# Nanobody substitutions against a DUF1659 domain-containing protein

Target, a DUF1659 domain-containing protein from Bacillaceae: MAQTMVKAMKLRLTYEIGIGEGGKAIFKSKTYGGVVETATADQLFQVGQALASLSNDPLSMLEKNDLYEVIG

Starting nanobody, numbered sequentially along its chain: QVQLVESGGGLVQAGGSLRLSCAASGFNLSDYIAAWYRQAPGKQRELVAAIFTGGLTIYADFVKGRFTISRGNAKNTVYLQMNSLSVEDTAVYYCATVRILSRYGPEGYWGQGTQVTVSS

Nothing here rests on a binding measurement; every structure and outcome is predicted.

## 1. I100E

The binder's Ile100, in CDR3, rests against Ala50 on a target helix. Tried I100E; binding to the target drops, per the model.

The glutamate only grazes the target's Gln46 and Ala50. A likely reason for the drop is that a charged group now sits beside a nonpolar patch, with no partner to repay the cost of shedding water. The starting sequence remains the working design.

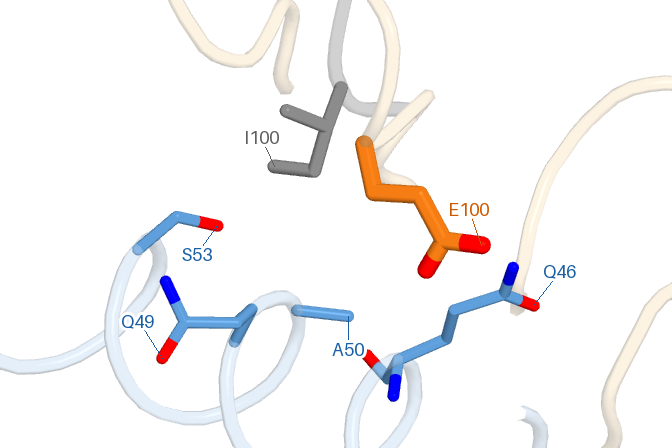
Close-up of I100E, with the old side chain in gray, the new one in orange, and target residues Gln46, Gln49, Ala50 and Ser53 in blue. Each close-up shows one of several predicted models, with close polar atoms joined by dashes; the description keeps to bonds found in a majority of the models.

## 2. Y59M

Tyr59, in the binder's CDR2, shares a backbone-to-backbone hydrogen bond with the target's Gly33. Variant Y59M, assessed against the target, shows essentially no change in predicted affinity.

Methionine makes the same bond. Because only main-chain atoms take part, the side chain probably matters little here. The working design keeps Tyr59.

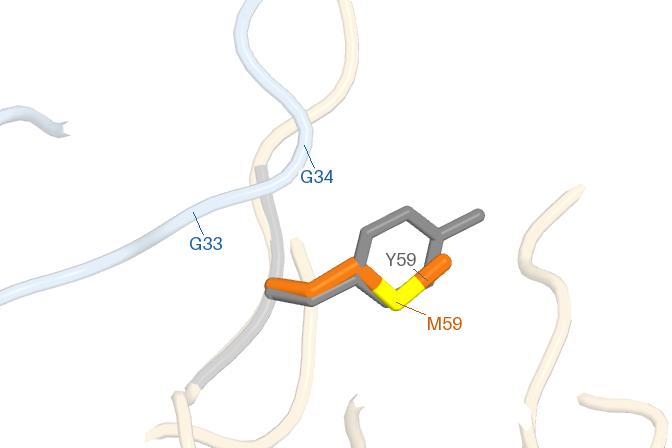
Y59M, shown with target residues Gly33 and Gly34.

## 3. I33S

The binder's Ile33, in CDR1, lies against the target's Ala50. With I33S, the nanobody is predicted to rank above the working design as a binder.

Serine hardly reaches Ala50, but the binder's Phe52 gains packing against the target's Ala50 and Leu51. The benefit therefore seems indirect: removing a branched side chain may let the aromatic ring settle more fully onto the helix. I33S is carried into the working design.

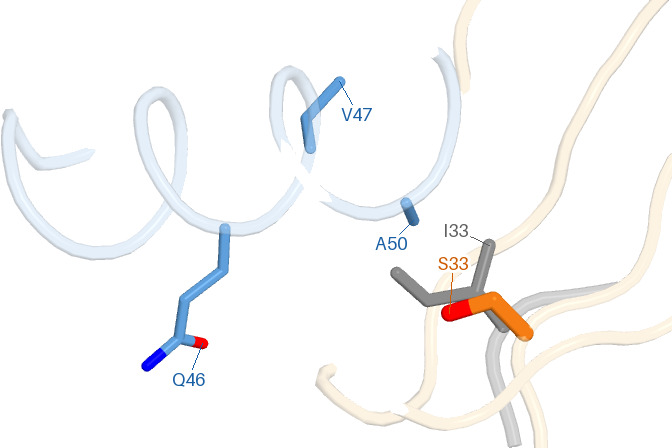
I33S, shown with target residues Gln46, Val47 and Ala50.

## 4. L56Y

Leu56, in the binder's CDR2, packs against Ala39 in a target loop. Tried L56Y; modelled binding falls sharply.

Tyrosine contacts the target's Val36, Ala39 and Gln43 and forms a hydrogen bond with Gln43. These added contacts do not explain the loss. One possibility is that a long, rigid ring with a polar tip fits this site less comfortably than leucine does. Leu56 stays.

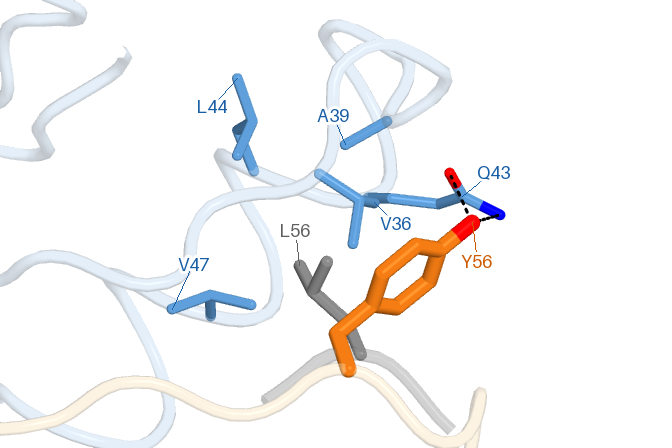
L56Y among target residues Val36, Ala39, Gln43, Leu44 and Val47.

## 5. L56G

This design removes the side chain of binder Leu56, which rests on the target's Ala39. For variant L56G, the prediction is a large loss in affinity.

The binder cannot be placed on the target with confidence, so there are no new contacts to interpret. Glycine offers no side chain to bury and makes a loop more flexible, and either effect could contribute. The substitution is dropped.

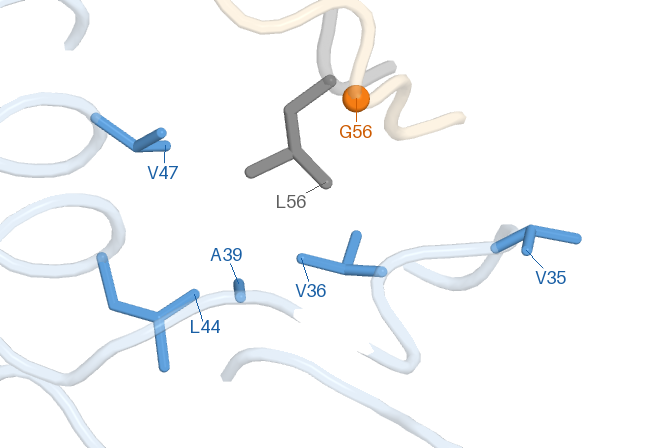
The site of L56G, with target residues Val35, Val36, Ala39, Leu44 and Val47.

## 6. T57I

The binder's Thr57, in CDR2, only brushes the target's Gly33, Gly34 and Val35. With T57I, the nanobody is expected to bind about as well as the working design.

Isoleucine makes the same faint contacts. It apparently buries too little surface for its greater hydrophobicity to matter. Thr57 is retained.

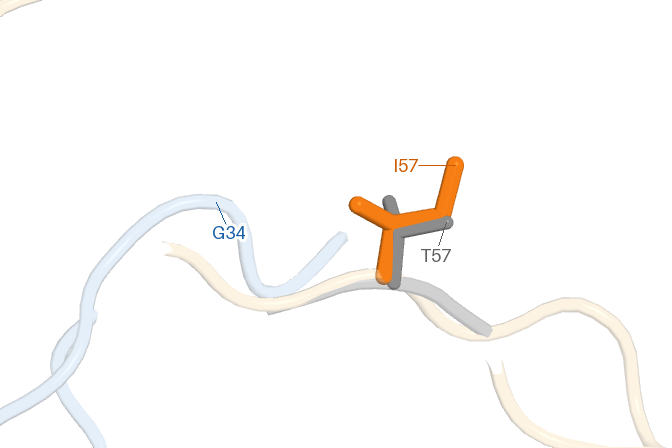
T57I beside the target's Gly34.

## 7. I58Y

Ile58, in the binder's CDR2, sits against Tyr32 on a target strand. Tried I58Y; binding drops steeply, according to the model.

No reliable arrangement of the complex emerges, which leaves the cause uncertain. The space next to the target's Tyr32 may suit a compact aliphatic group and be too tight for another aromatic ring. The working design keeps Ile58.

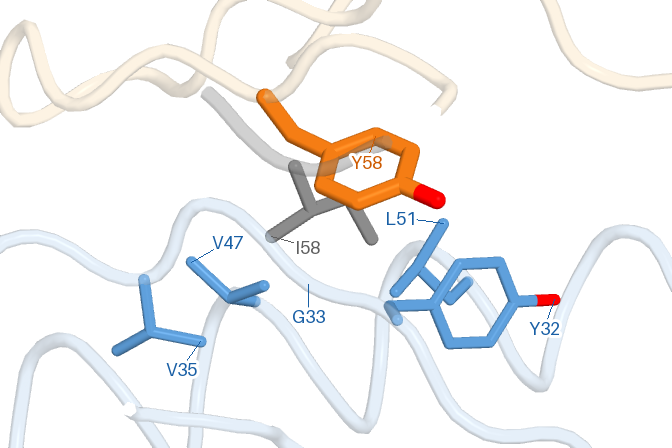
I58Y, shown with target residues Tyr32, Gly33, Val35, Val47 and Leu51.

## 8. G54N

The binder's Gly54, in CDR2, has no lasting contact with the target. Variant G54N, evaluated against the target, gives a gain in computed affinity.

Asparagine packs against the target's Gln43 and forms hydrogen bonds with the Gln43 backbone and with Gln46. Nearby, the binder's Leu56 gains packing against the target's Val47. The short amide probably helps by engaging a polar part of the helix from a position that had no packing to give up. G54N joins I33S in the working design.

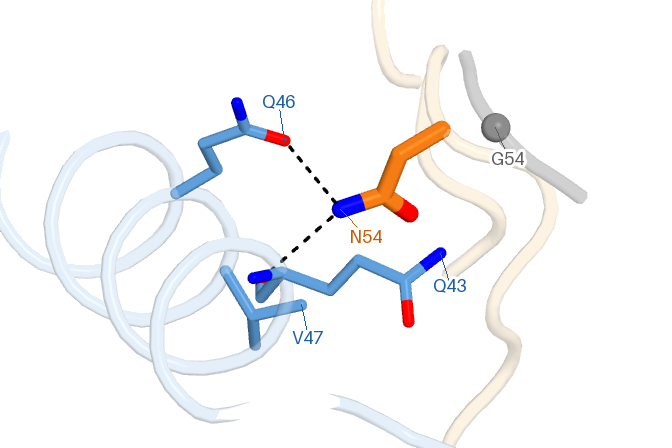
G54N, shown with target residues Gln43, Gln46 and Val47.

## 9. I100N

In the working design, the binder's Ile100 now leans on the target's Gln49. With I100N, the nanobody ranks alongside the working design in predicted binding.

Asparagine trades that packing for a hydrogen bond to the target's Ser53, apparently an even exchange. This suggests that glutamate's trouble here comes from its charge more than its polarity, although the two substitutions are made in different backgrounds. Ile100 stays.

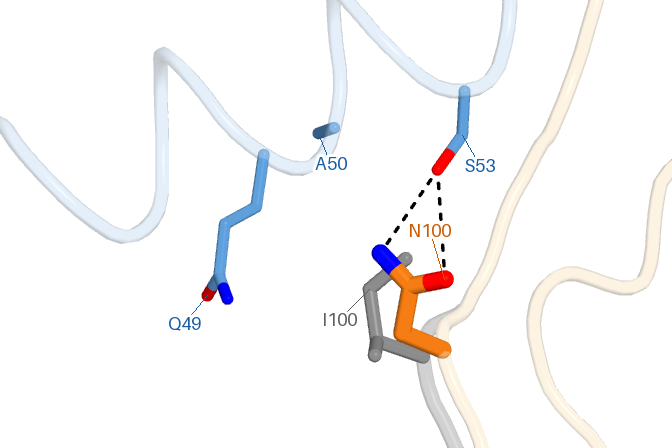
I100N beside target residues Gln49, Ala50 and Ser53.

## 10. T97V

Thr97, in the binder's CDR3, makes only marginal contact with the target's Leu54. Tried T97V; binding holds steady, per the model.

Valine is just as peripheral. The two side chains are similar in shape, and swapping a hydroxyl for a methyl probably changes little that the target can sense. The substitution is not carried forward.

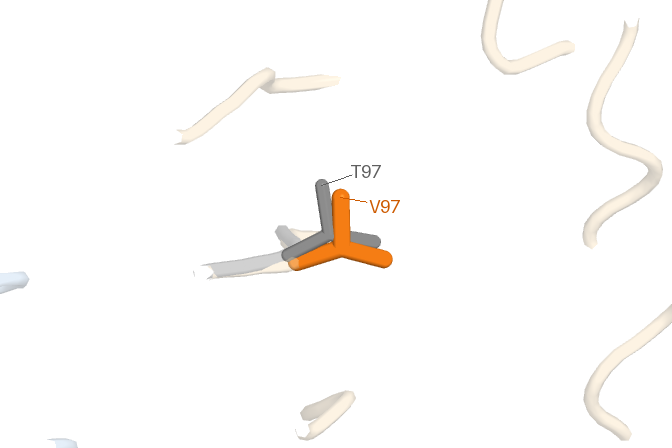
T97V, with no target residue near enough to be drawn.

## 11. T57I

With G54N in place, the binder's Thr57 still just skims the target's Gly33, Gly34 and Val35. Variant T57I, assessed in this background, shows no appreciable change in predicted affinity.

Isoleucine again touches those residues only lightly. The agreement between the two backgrounds suggests that this side chain contributes little, despite lying between two sensitive positions. Thr57 remains.

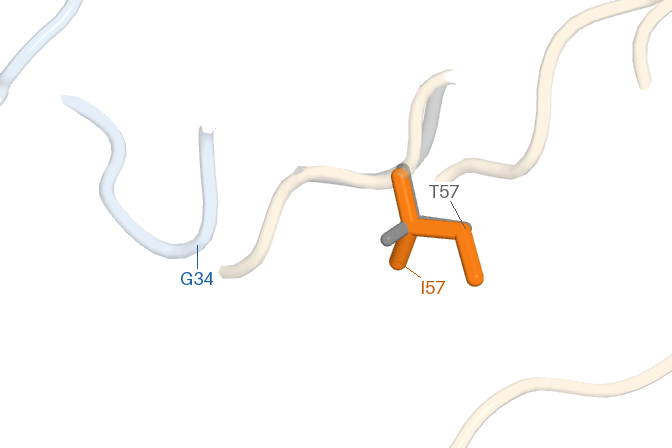
Close-up of T57I with the target's Gly34.

## 12. P106A

Pro106, in the binder's CDR3, rests on the target's Ser53. With P106A, the nanobody is predicted to be roughly level with the working design as a binder.

Alanine keeps only a glancing contact with Ser53. Neither proline's packing nor its rigid ring appears essential, so a visible contact need not be an important one. The working design is unchanged.

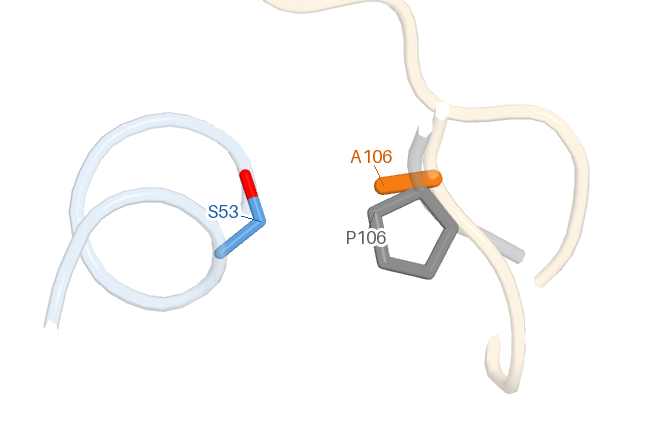
P106A beside the target's Ser53.

## 13. A35L

The binder's Ala35, in CDR1, scarcely reaches the target's Leu54. Tried A35L; computed binding to the target weakens.

The new leucine does pack against Leu54, so the contacts alone do not account for the result. Other binder side chains already surround that target residue, and extra bulk may crowd them. Ala35 is kept.

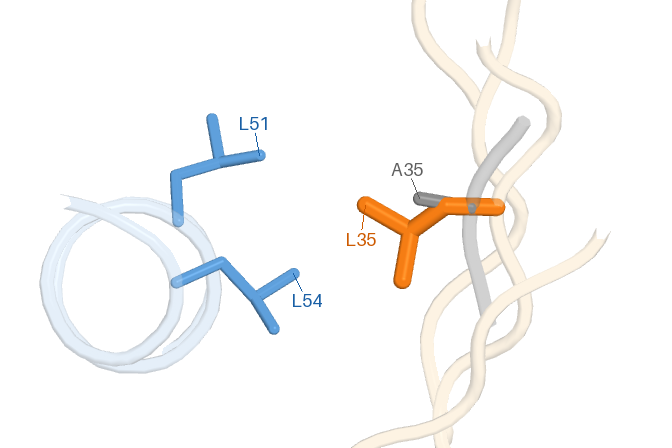
A35L, shown with target residues Leu51 and Leu54.

## 14. L56S

The binder's Leu56 now nestles against the target's Ala39, Gln43 and Val47. Variant L56S, modelled against the target, shows a large loss in affinity.

Serine forms a hydrogen bond with Gln43, and the binder shifts on the target. Its Phe52 leaves the target's Ala50 and Leu51 and picks up Gln46, while its Gln44 loses a hydrogen bond to the target's Lys28. Leucine's nonpolar bulk seems to hold CDR2 in position in a way that a small polar group cannot. Leu56 stays.

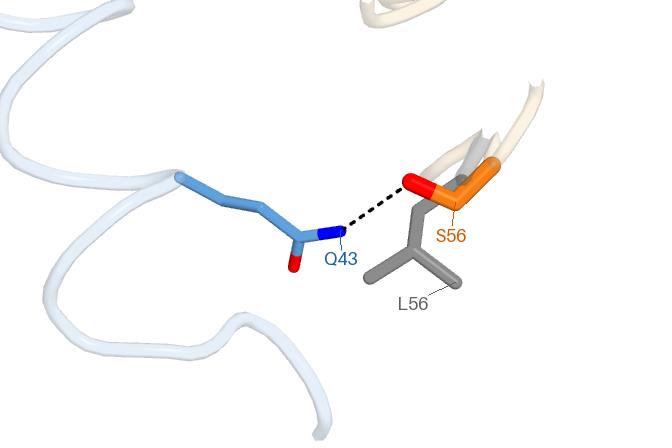
L56S near the target's Gln43, with the old binder superimposed on the new pose.

## 15. V98N

Val98, in the binder's CDR3, packs against Ala50 and Leu54 on the target helix. With V98N, the nanobody is expected to rank far below the working design as a binder.

Asparagine still contacts Leu54 and forms hydrogen bonds with the target's Ser53 and the backbone of Ala50. However, binder Trp110 loses its packing against target Leu54, and binder Gln44 loses its bond to target Lys28. The new bonds probably fail to repay the cost of burying an amide in a hydrophobic cluster. Val98 is retained.

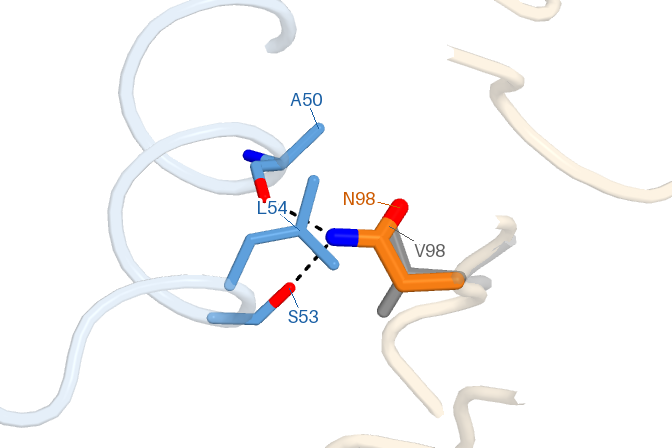
V98N among target residues Ala50, Ser53 and Leu54.

## 16. L56N

This design puts an amide in place of binder Leu56, which contacts the target's Ala39, Gln43 and Val47. Tried L56N; predicted binding falls by a wide margin.

Asparagine only brushes those residues and the target's Val36. Since it is roughly leucine's shape, the loss points to a need for hydrophobicity. Taken with tyrosine, glycine and serine, it suggests a site that selects for both size and aliphatic character. The working design keeps Leu56.

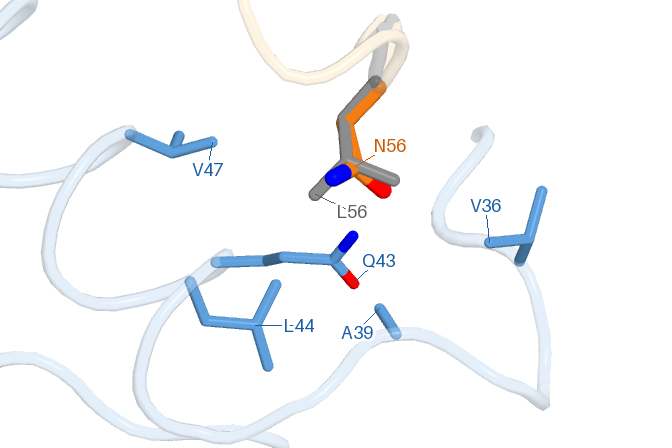
L56N, shown with target residues Val36, Ala39, Gln43, Leu44 and Val47.

## 17. A96W

Ala96, at the base of the binder's CDR3, is in slight contact with the target's Leu54. Variant A96W, evaluated against the target, brings a large loss in computed affinity.

Tryptophan packs against Leu54, but the binder's Val98 no longer does, and the bond from binder Gln44 to target Lys28 disappears. The large ring likely displaces a neighbour that already fits well. The substitution is dropped.

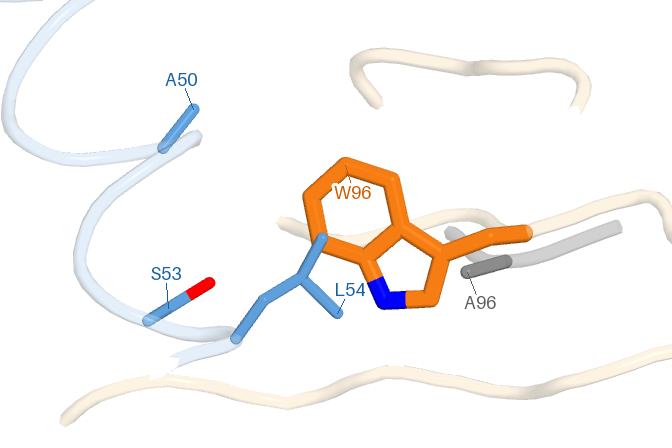
A96W beside target residues Ala50, Ser53 and Leu54.

## The final design and what the target favors

The best design overall carries I33S and G54N. It is predicted to bind far better than the starting nanobody, and its interface is modelled with confidence.

Final sequence: QVQLVESGGGLVQAGGSLRLSCAASGFNLSDYSAAWYRQAPGKQRELVAAIFTNGLTIYADFVKGRFTISRGNAKNTVYLQMNSLSVEDTAVYYCATVRILSRYGPEGYWGQGTQVTVSS

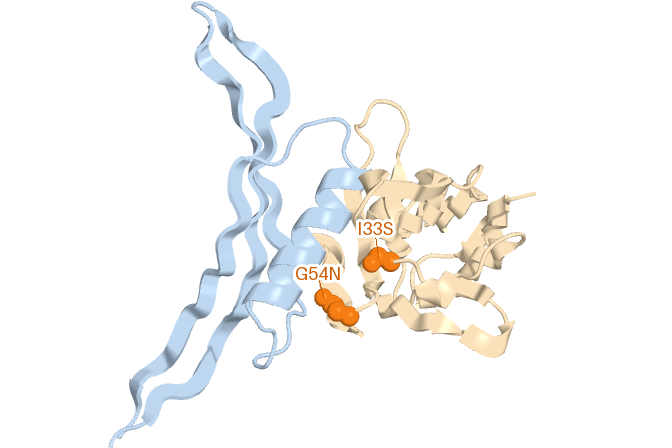
The whole final complex, with the target in pale blue, the binder in pale orange and the side chains that differ from the start as orange spheres.

The predictions favor a binder that covers the nonpolar face of the target helix with closely fitting hydrophobic side chains. Binder Phe52 lies on the target's Val47, Ala50 and Leu51. Binder Leu56 meets the target's Ala39, Gln43 and Val47, binder Ile58 meets Tyr32 and Leu51, and binder Val98 meets Ala50 and Leu54. Every substitution tried at binder positions 56, 58 and 98 brings a large predicted loss, so medium-sized aliphatic residues are favored there.

The framework completes the interface, with binder Tyr37 and Trp110 against target Leu54 and binder Leu47 against target Tyr32. Binder Asp61 forms a salt bridge with target Lys10, and binder Gln44 a hydrogen bond with target Lys28. Like Phe52, these residues are never substituted, so their value is inferred from contacts alone.

The predicted gains come from modest changes around this core: a small serine at binder position 33, which seems to give Phe52 room, and an asparagine at binder position 54, which bonds to the target's Gln43 and Gln46. Binder positions 57, 59, 97 and 106 tolerate the substitutions tried without benefit, and position 100 accepts a neutral amide.

The predictions disfavor a negative charge at binder position 100, extra bulk at 35 or 96, tyrosine at 56 or 58, glycine at 56, and polar replacements at 56 or 98. Added contacts are not enough on their own: new hydrogen bonds accompany a predicted gain only where they leave the existing hydrophobic packing intact.